The target is a DUF1433 domain-containing protein from Paenibacillus.

Target sequence: MKESEKQTYFKEAEAEAVTYLKNKYELDVVITNKELLPEMALDSIAMEGHVVEHEEQEFTISYDYEDKKIRNFGMSPAIKEAIIAKGYDPFNK

Starting minibinder sequence: SEPARRLRRLAGRVREEGEELSNLMIKVLIPFLDQLDDDFRRMYEEGGDLQALDNIAESRAARERLVSILEARQ

Backbone model:
């Protein structure tokens, strides 16, 4: 993958993750790290971050840049509790 | 099947190079393996696919190794 193409996918992935979590759980988040998954079964960018002003409310999430889908949302206990406190079910799709 | 192909690639990488995976990579792969486990359980329960039982076992072994690697780094 070309470096320019990788940077385009990173930008797209971050925008999609931020939008997804805002729409689904009303969370404002910061993405703190992005990694391109190597040649495995996944065409994805892995990301981690936390809720704005709540660094303990950590998560991971991936973006499949071939299918253009957010996948594999992973929650720390603190962000899971925050989602439940907002009245959402974090175990439902 | 596509879930089986994804499992074979991932499980192979975890066996050979699991300790070289970053913490972020591991944390993303664990929920992916959980989704594969769900897919295999449905294949068994709804379709009678007996190979799904072997795939469930392999998926869980890969998951346990990833969790173990992550815990050892703490």
């Amino acid at each position: 993958m070309k470096e320019s193409e990788k940077q385009t996918y990173f930008k797209e992935a971050e925008a999609e993750a931020v939008t997804y979590l805002k729409n689904k759980y009303e969370l404002d988040v910061v993405i703190t790290n992005k990694e391109l998954l190597p040649e495995m079964a996944l065409d994805s960018i892995a990301m981690e971050g936390h809720v704005v002003e709540h660094e303990e409310q950590e998560f991971t999430i991936s973006y499949d840049y071939e299918d253009k889908k957010i996948r594999n949302f992973g929650m720390s206990p603190a962000i899971k509790e925050a989602i439940i406190a907002k009245g959402y079910d974090p175990f439902n799709k | 099947s596509e879930p089986a192909r994804r499992l074979r690639r991932l499980a192979g990488r975890v066996r050979e190079e699991g300790e070289e995976l970053s913490n972020l990579m591991i944390k993303v792969l664990i929920p992916f393996l959980d989704q594969l486990d769900d897919d295999f359980r449905r294949m068994y329960e709804e379709g009678g696919d007996l190979q799904a039982l072997d795939n469930i076992a392999e998926s869980r072994a890969a998951r346990e190794r990833l969790v173990s690697i992550l815990e050892a780094r703490q």

Every structure and every effect on binding described here was predicted by computation, not measured.

The first variant, R6N+L24Y, was predicted to bind far more weakly than the starting design. The binder's R6, in helix 1, had rested on target A41, while its L24, in helix 2, had nestled among the target's strand residues N33, E35, A46, M47, E48 and T60. The variant could not be placed reliably on the target. Tyrosine may have been too bulky for the leucine's site, although R6N could have contributed.

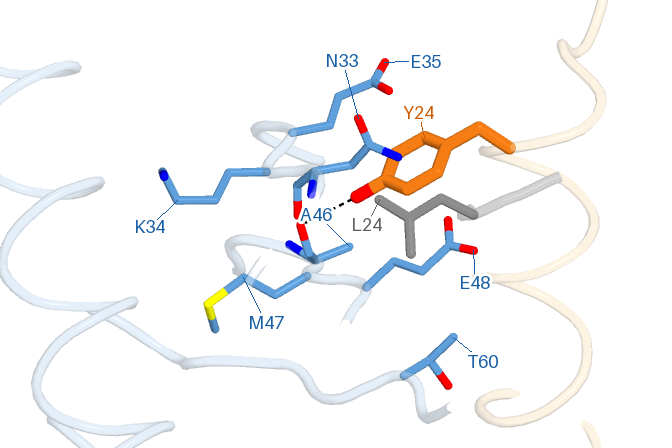
L24Y beside target N33, E35, A46, M47, E48 and T60, with the old side chain gray, the new one orange and target residues blue. Throughout, dashed lines are the polar contacts of just the one model drawn; a bond that most other predictions lack is treated as absent in the text.

R9F+L24H was also predicted to impair binding severely. It replaced the helix 1 arginine lying against target A41 and put a polar ring in place of L24, and no dependable bound arrangement emerged. Loss of the leucine, common to both variants, was the likelier cause.

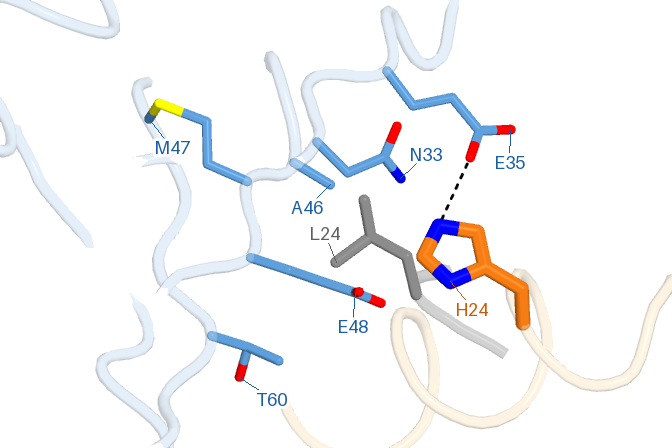
L24H among target N33, E35, A46, M47, E48 and T60.

R13A+P31T was predicted to stabilize the complex greatly, and became the current lead. In helix 1, R13 had touched target M40, whereas alanine touched both M40 and A41. In helix 2, threonine kept the proline's contact with target N72. The binder's R9 also gained hydrogen bonds to the backbone of target E39 and M40 and a salt bridge with D43. A small residue at 13 may have let helix 1 settle against this target loop, and removing proline may have steadied helix 2, but neither substitution was tested alone.

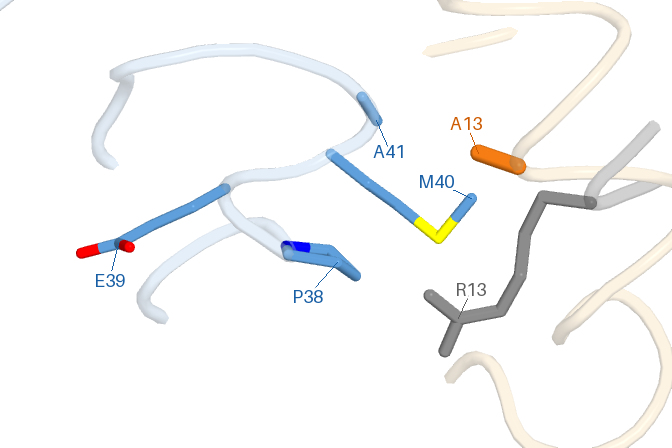
R13A beside target P38, E39, M40 and A41.

With E17Q+Q35G, the binder was predicted to bind more tightly, and both substitutions were carried forward. Position 17, in helix 1, kept target M40 but lost P38, while glycine in helix 2 gave up a hydrogen bond to target N72. Elsewhere, the binder's R9 and L29 picked up target L42, and its M25 and F32 lost target P38 and R71, respectively. These exchanges did not clearly explain the gain, though removing a charge beside nonpolar residues may have helped.

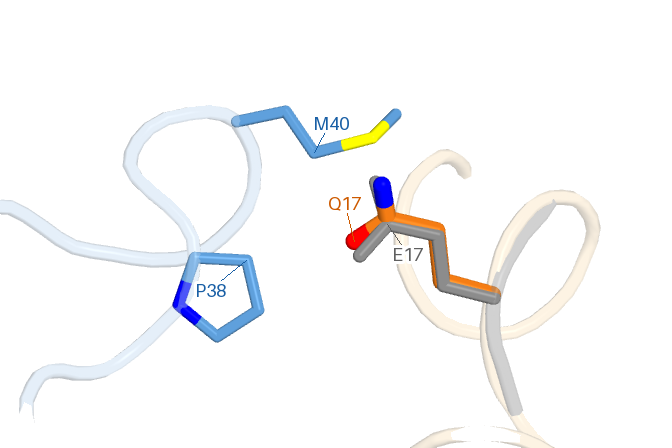
E17Q with target P38 and M40.

M25K+L29Y left predicted binding about the same and was not kept. In helix 2, lysine turned the methionine's packing against target E35 into a salt bridge, while tyrosine retained target L37 and traded L42 for A41. The binder's K27 gained a salt bridge with target E48, but its R9 lost the one with target D43, so gains and losses may have cancelled.

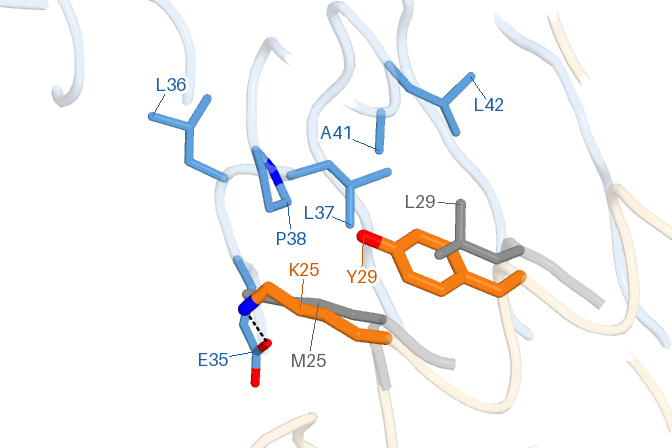
M25K+L29Y with target E35, L36, L37, P38, A41 and L42.

For S22Q+L24H, the prediction was a strongly destabilized complex. The binder's S22, in the loop before helix 2, had hydrogen-bonded to target E35, at the edge of the leucine's site. The variant had no trustworthy placement from which to read new contacts. Replacing L24 was again the main suspect, leaving the serine's importance unresolved.

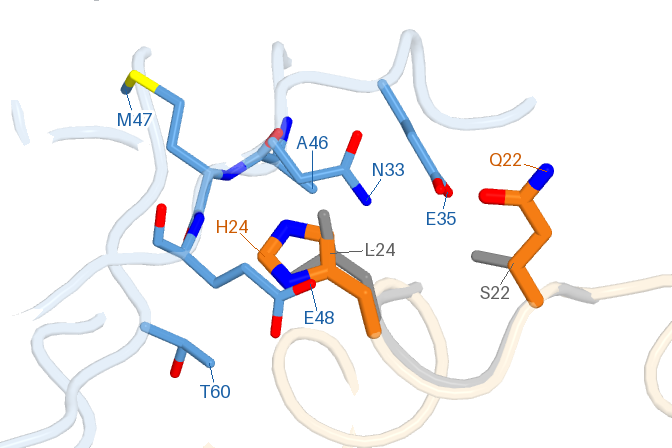
S22Q+L24H, overlaid on the earlier design's pose, with target N33, E35, A46, M47, E48 and T60.

Q17I was predicted to improve binding and became the current lead. Glutamine had reached only target M40, whereas isoleucine lay against both P38 and M40. The binder's M25 also regained target P38, although its R9 lost packing against target M40. As the sole substitution, Q17I earned the credit, probably because a branched hydrocarbon suits a surface of proline and methionine better than an amide does.

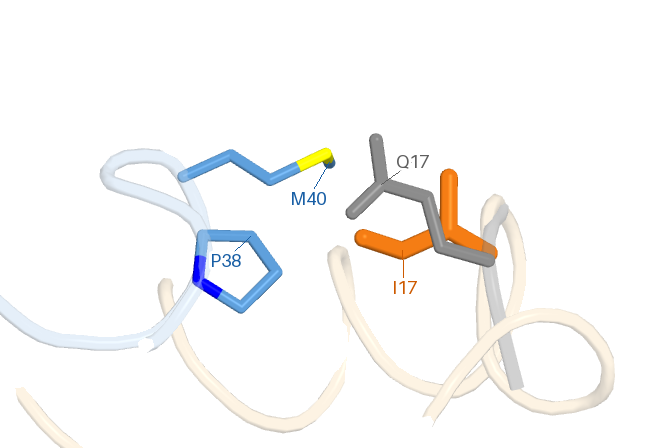
Q17I beside target P38 and M40.

R9M+E16Q made no appreciable difference to predicted binding, so the current lead stood. The binder's R9 had hydrogen-bonded to the backbone of target E39 and A41, leaned on A41 and L42, and paired with D43; methionine merely grazed E39 and M40. Glutamine at binder position 16 preserved the contact with target M40. The contacts did not explain why losing the arginine's network cost so little.

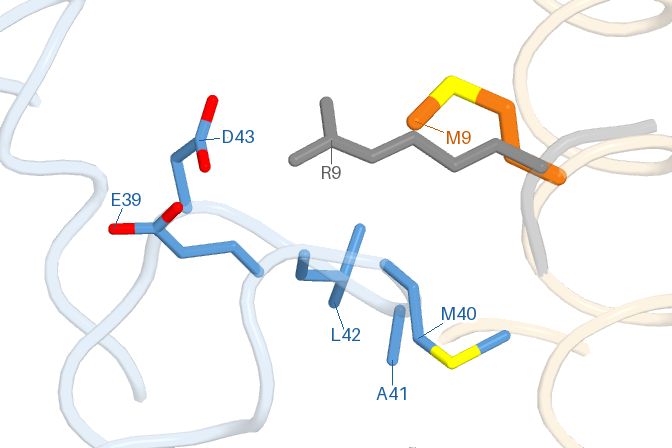
R9M with target E39, M40, A41, L42 and D43.

Tighter binding was predicted for L10V+G35N, which became the current lead. In helix 1, leucine had only brushed target A41, while valine sat against L42. In helix 2, asparagine restored a hydrogen bond from position 35 to target N72. The nonpolar contact, the hydrogen bond or both could have supplied the gain.

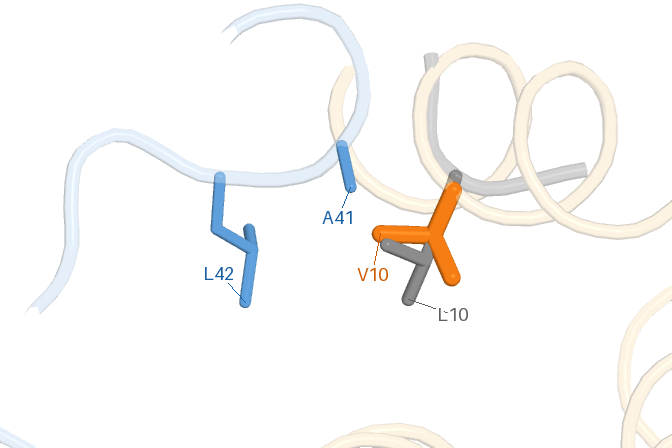
L10V beside target A41 and L42.

R9M+L24Y was predicted to bind much more weakly. It removed both the arginine spanning the target loop and the leucine seated on the strands, and no credible complex was modelled. Since R9M had been tolerated alongside E16Q, the tyrosine at 24 was probably responsible.

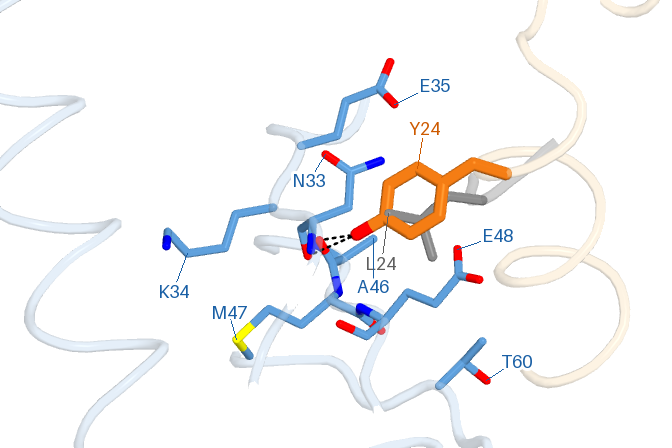
L24Y among target N33, K34, E35, A46, M47, E48 and T60.

E16A was predicted neither to stabilize nor to destabilize the complex appreciably, and was not adopted. The helix 1 glutamate had lain against target M40, which alanine scarcely reached. That contact therefore appeared dispensable, perhaps because the binder's A13 and I17 also covered the methionine.

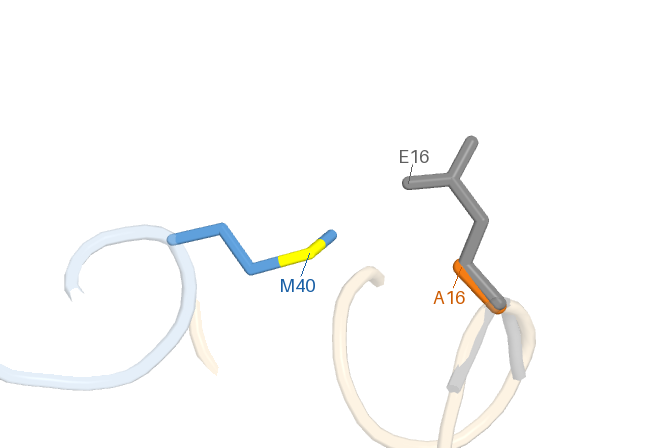
E16A next to target M40.

M25Q+R60E likewise left predicted binding essentially unchanged and was set aside. The binder's M25 had contacted target E35, L37 and P38; glutamine kept L37 and hydrogen-bonded to the backbone of L36, possibly compensating for the lost packing. Binder position 60, in helix 3, made no lasting contact with the target with either charge.

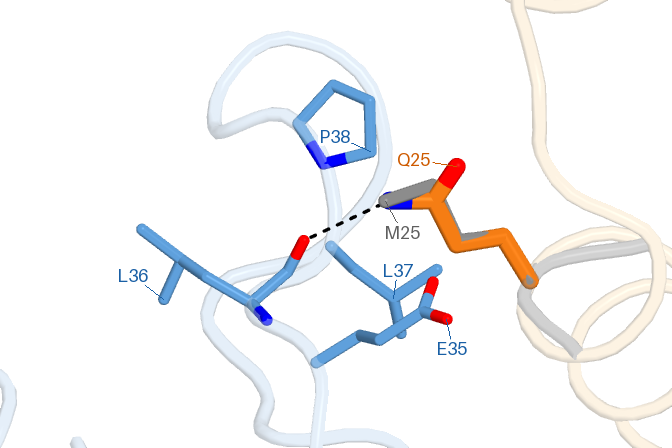
M25Q with target E35, L36, L37 and P38.

R6K+F32G was predicted to bind about as tightly as the current lead, which was retained. Lysine lost the arginine's salt bridges with target D64 and D67 while staying near the positive charge of target R71. In helix 2, phenylalanine had covered target L42 and N72, whereas glycine hardly met N72. Nothing in the contacts accounted for this tolerance.

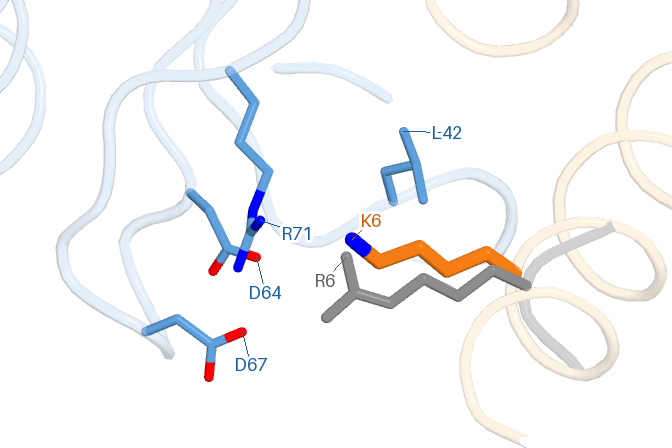
R6K with target L42, D64, D67 and R71.

L21Y+L29P was predicted to destabilize the complex markedly. In the binder's loop, tyrosine lost the leucine's contact with target P38. Proline at 29 gave up target L37 and L42 and only skimmed M40. Helix 1 also lost contacts with target E39, L42 and D67, and new hydrogen bonds from the binder's backbone to target N72 evidently did not compensate. Because tyrosine at 29 had been tolerated, distortion of helix 2 by proline was plausible, but L21Y may have shared the blame.

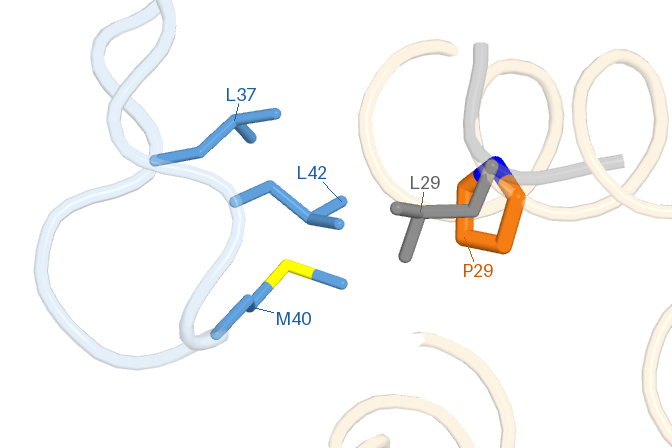
L29P with target L37, M40 and L42.

V10K+M25R was predicted to impair binding greatly. Lysine still touched target L42 and added a hydrogen bond to the backbone of A41, while arginine paired with target E35 and bonded to the backbone of L36. However, the binder's R6 lost its salt bridge with target D67, and its R9 lost the bond to target E39. Position 25 had already accepted lysine and glutamine, so the likelier problem was a long, charged residue at 10 unsettling helix 1.

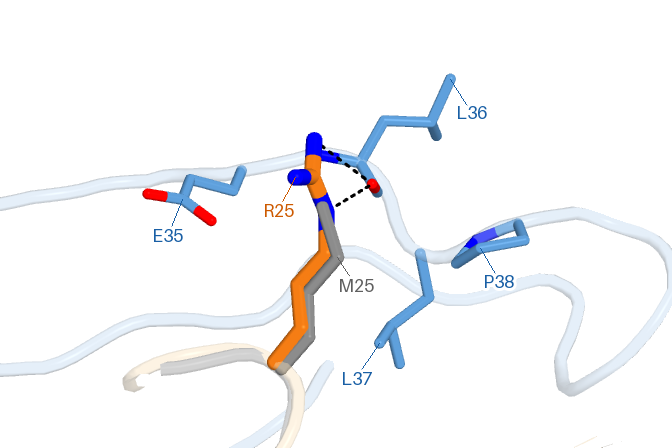
M25R beside target E35, L36, L37 and P38.

With S22Y+L24Y, the design was predicted to bind far more weakly. Large rings replaced both the serine that had bonded to target E35 and the leucine lodged on the strands, and the binder's position became uncertain. This matched every other replacement of L24, although S22Y may have added to the damage.

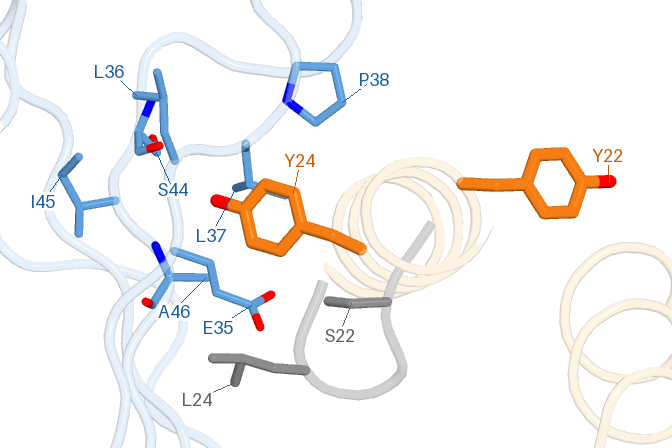
S22Y+L24Y, overlaid on the earlier design's pose, with target E35, L36, L37, P38, S44, I45 and A46.

The best design overall carried L10V+R13A+E17I+P31T+Q35N relative to the start. It was predicted to bind far more tightly than the starting design, with a confidently modelled interface.

Final sequence: SEPARRLRRVAGAVREIGEELSNLMIKVLITFLDNLDDDFRRMYEEGGDLQALDNIAESRAARERLVSILEARQ

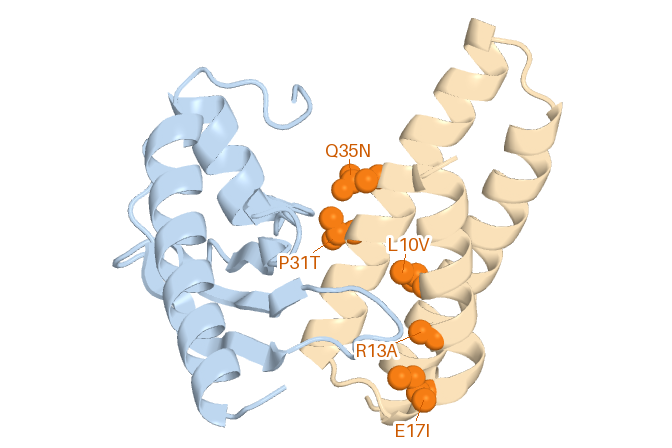
The whole final complex, with the target pale blue, the binder pale orange and side chains that differ from the start as orange spheres.

Taken together, the predictions favored a binder with leucine at 24 on the target's strands and nonpolar side chains around the target loop from L37 to L42. Isoleucine at binder position 17 had the most direct support. Valine at 10, alanine at 13, and threonine at 31 and asparagine at 35 facing target N72 were each favored as part of a pair. The binder's L21, S22 and L29 were worth keeping, although their separate contributions remained unknown, while positions 6, 9, 16, 25 and 32 tolerated at least some change. The substitutions to avoid, all judged from paired changes, were rings at 24 and probably proline at 29 and lysine at 10. Added salt bridges and hydrogen bonds did not reliably improve predicted binding; this target seemed to reward snug nonpolar packing from undistorted helices.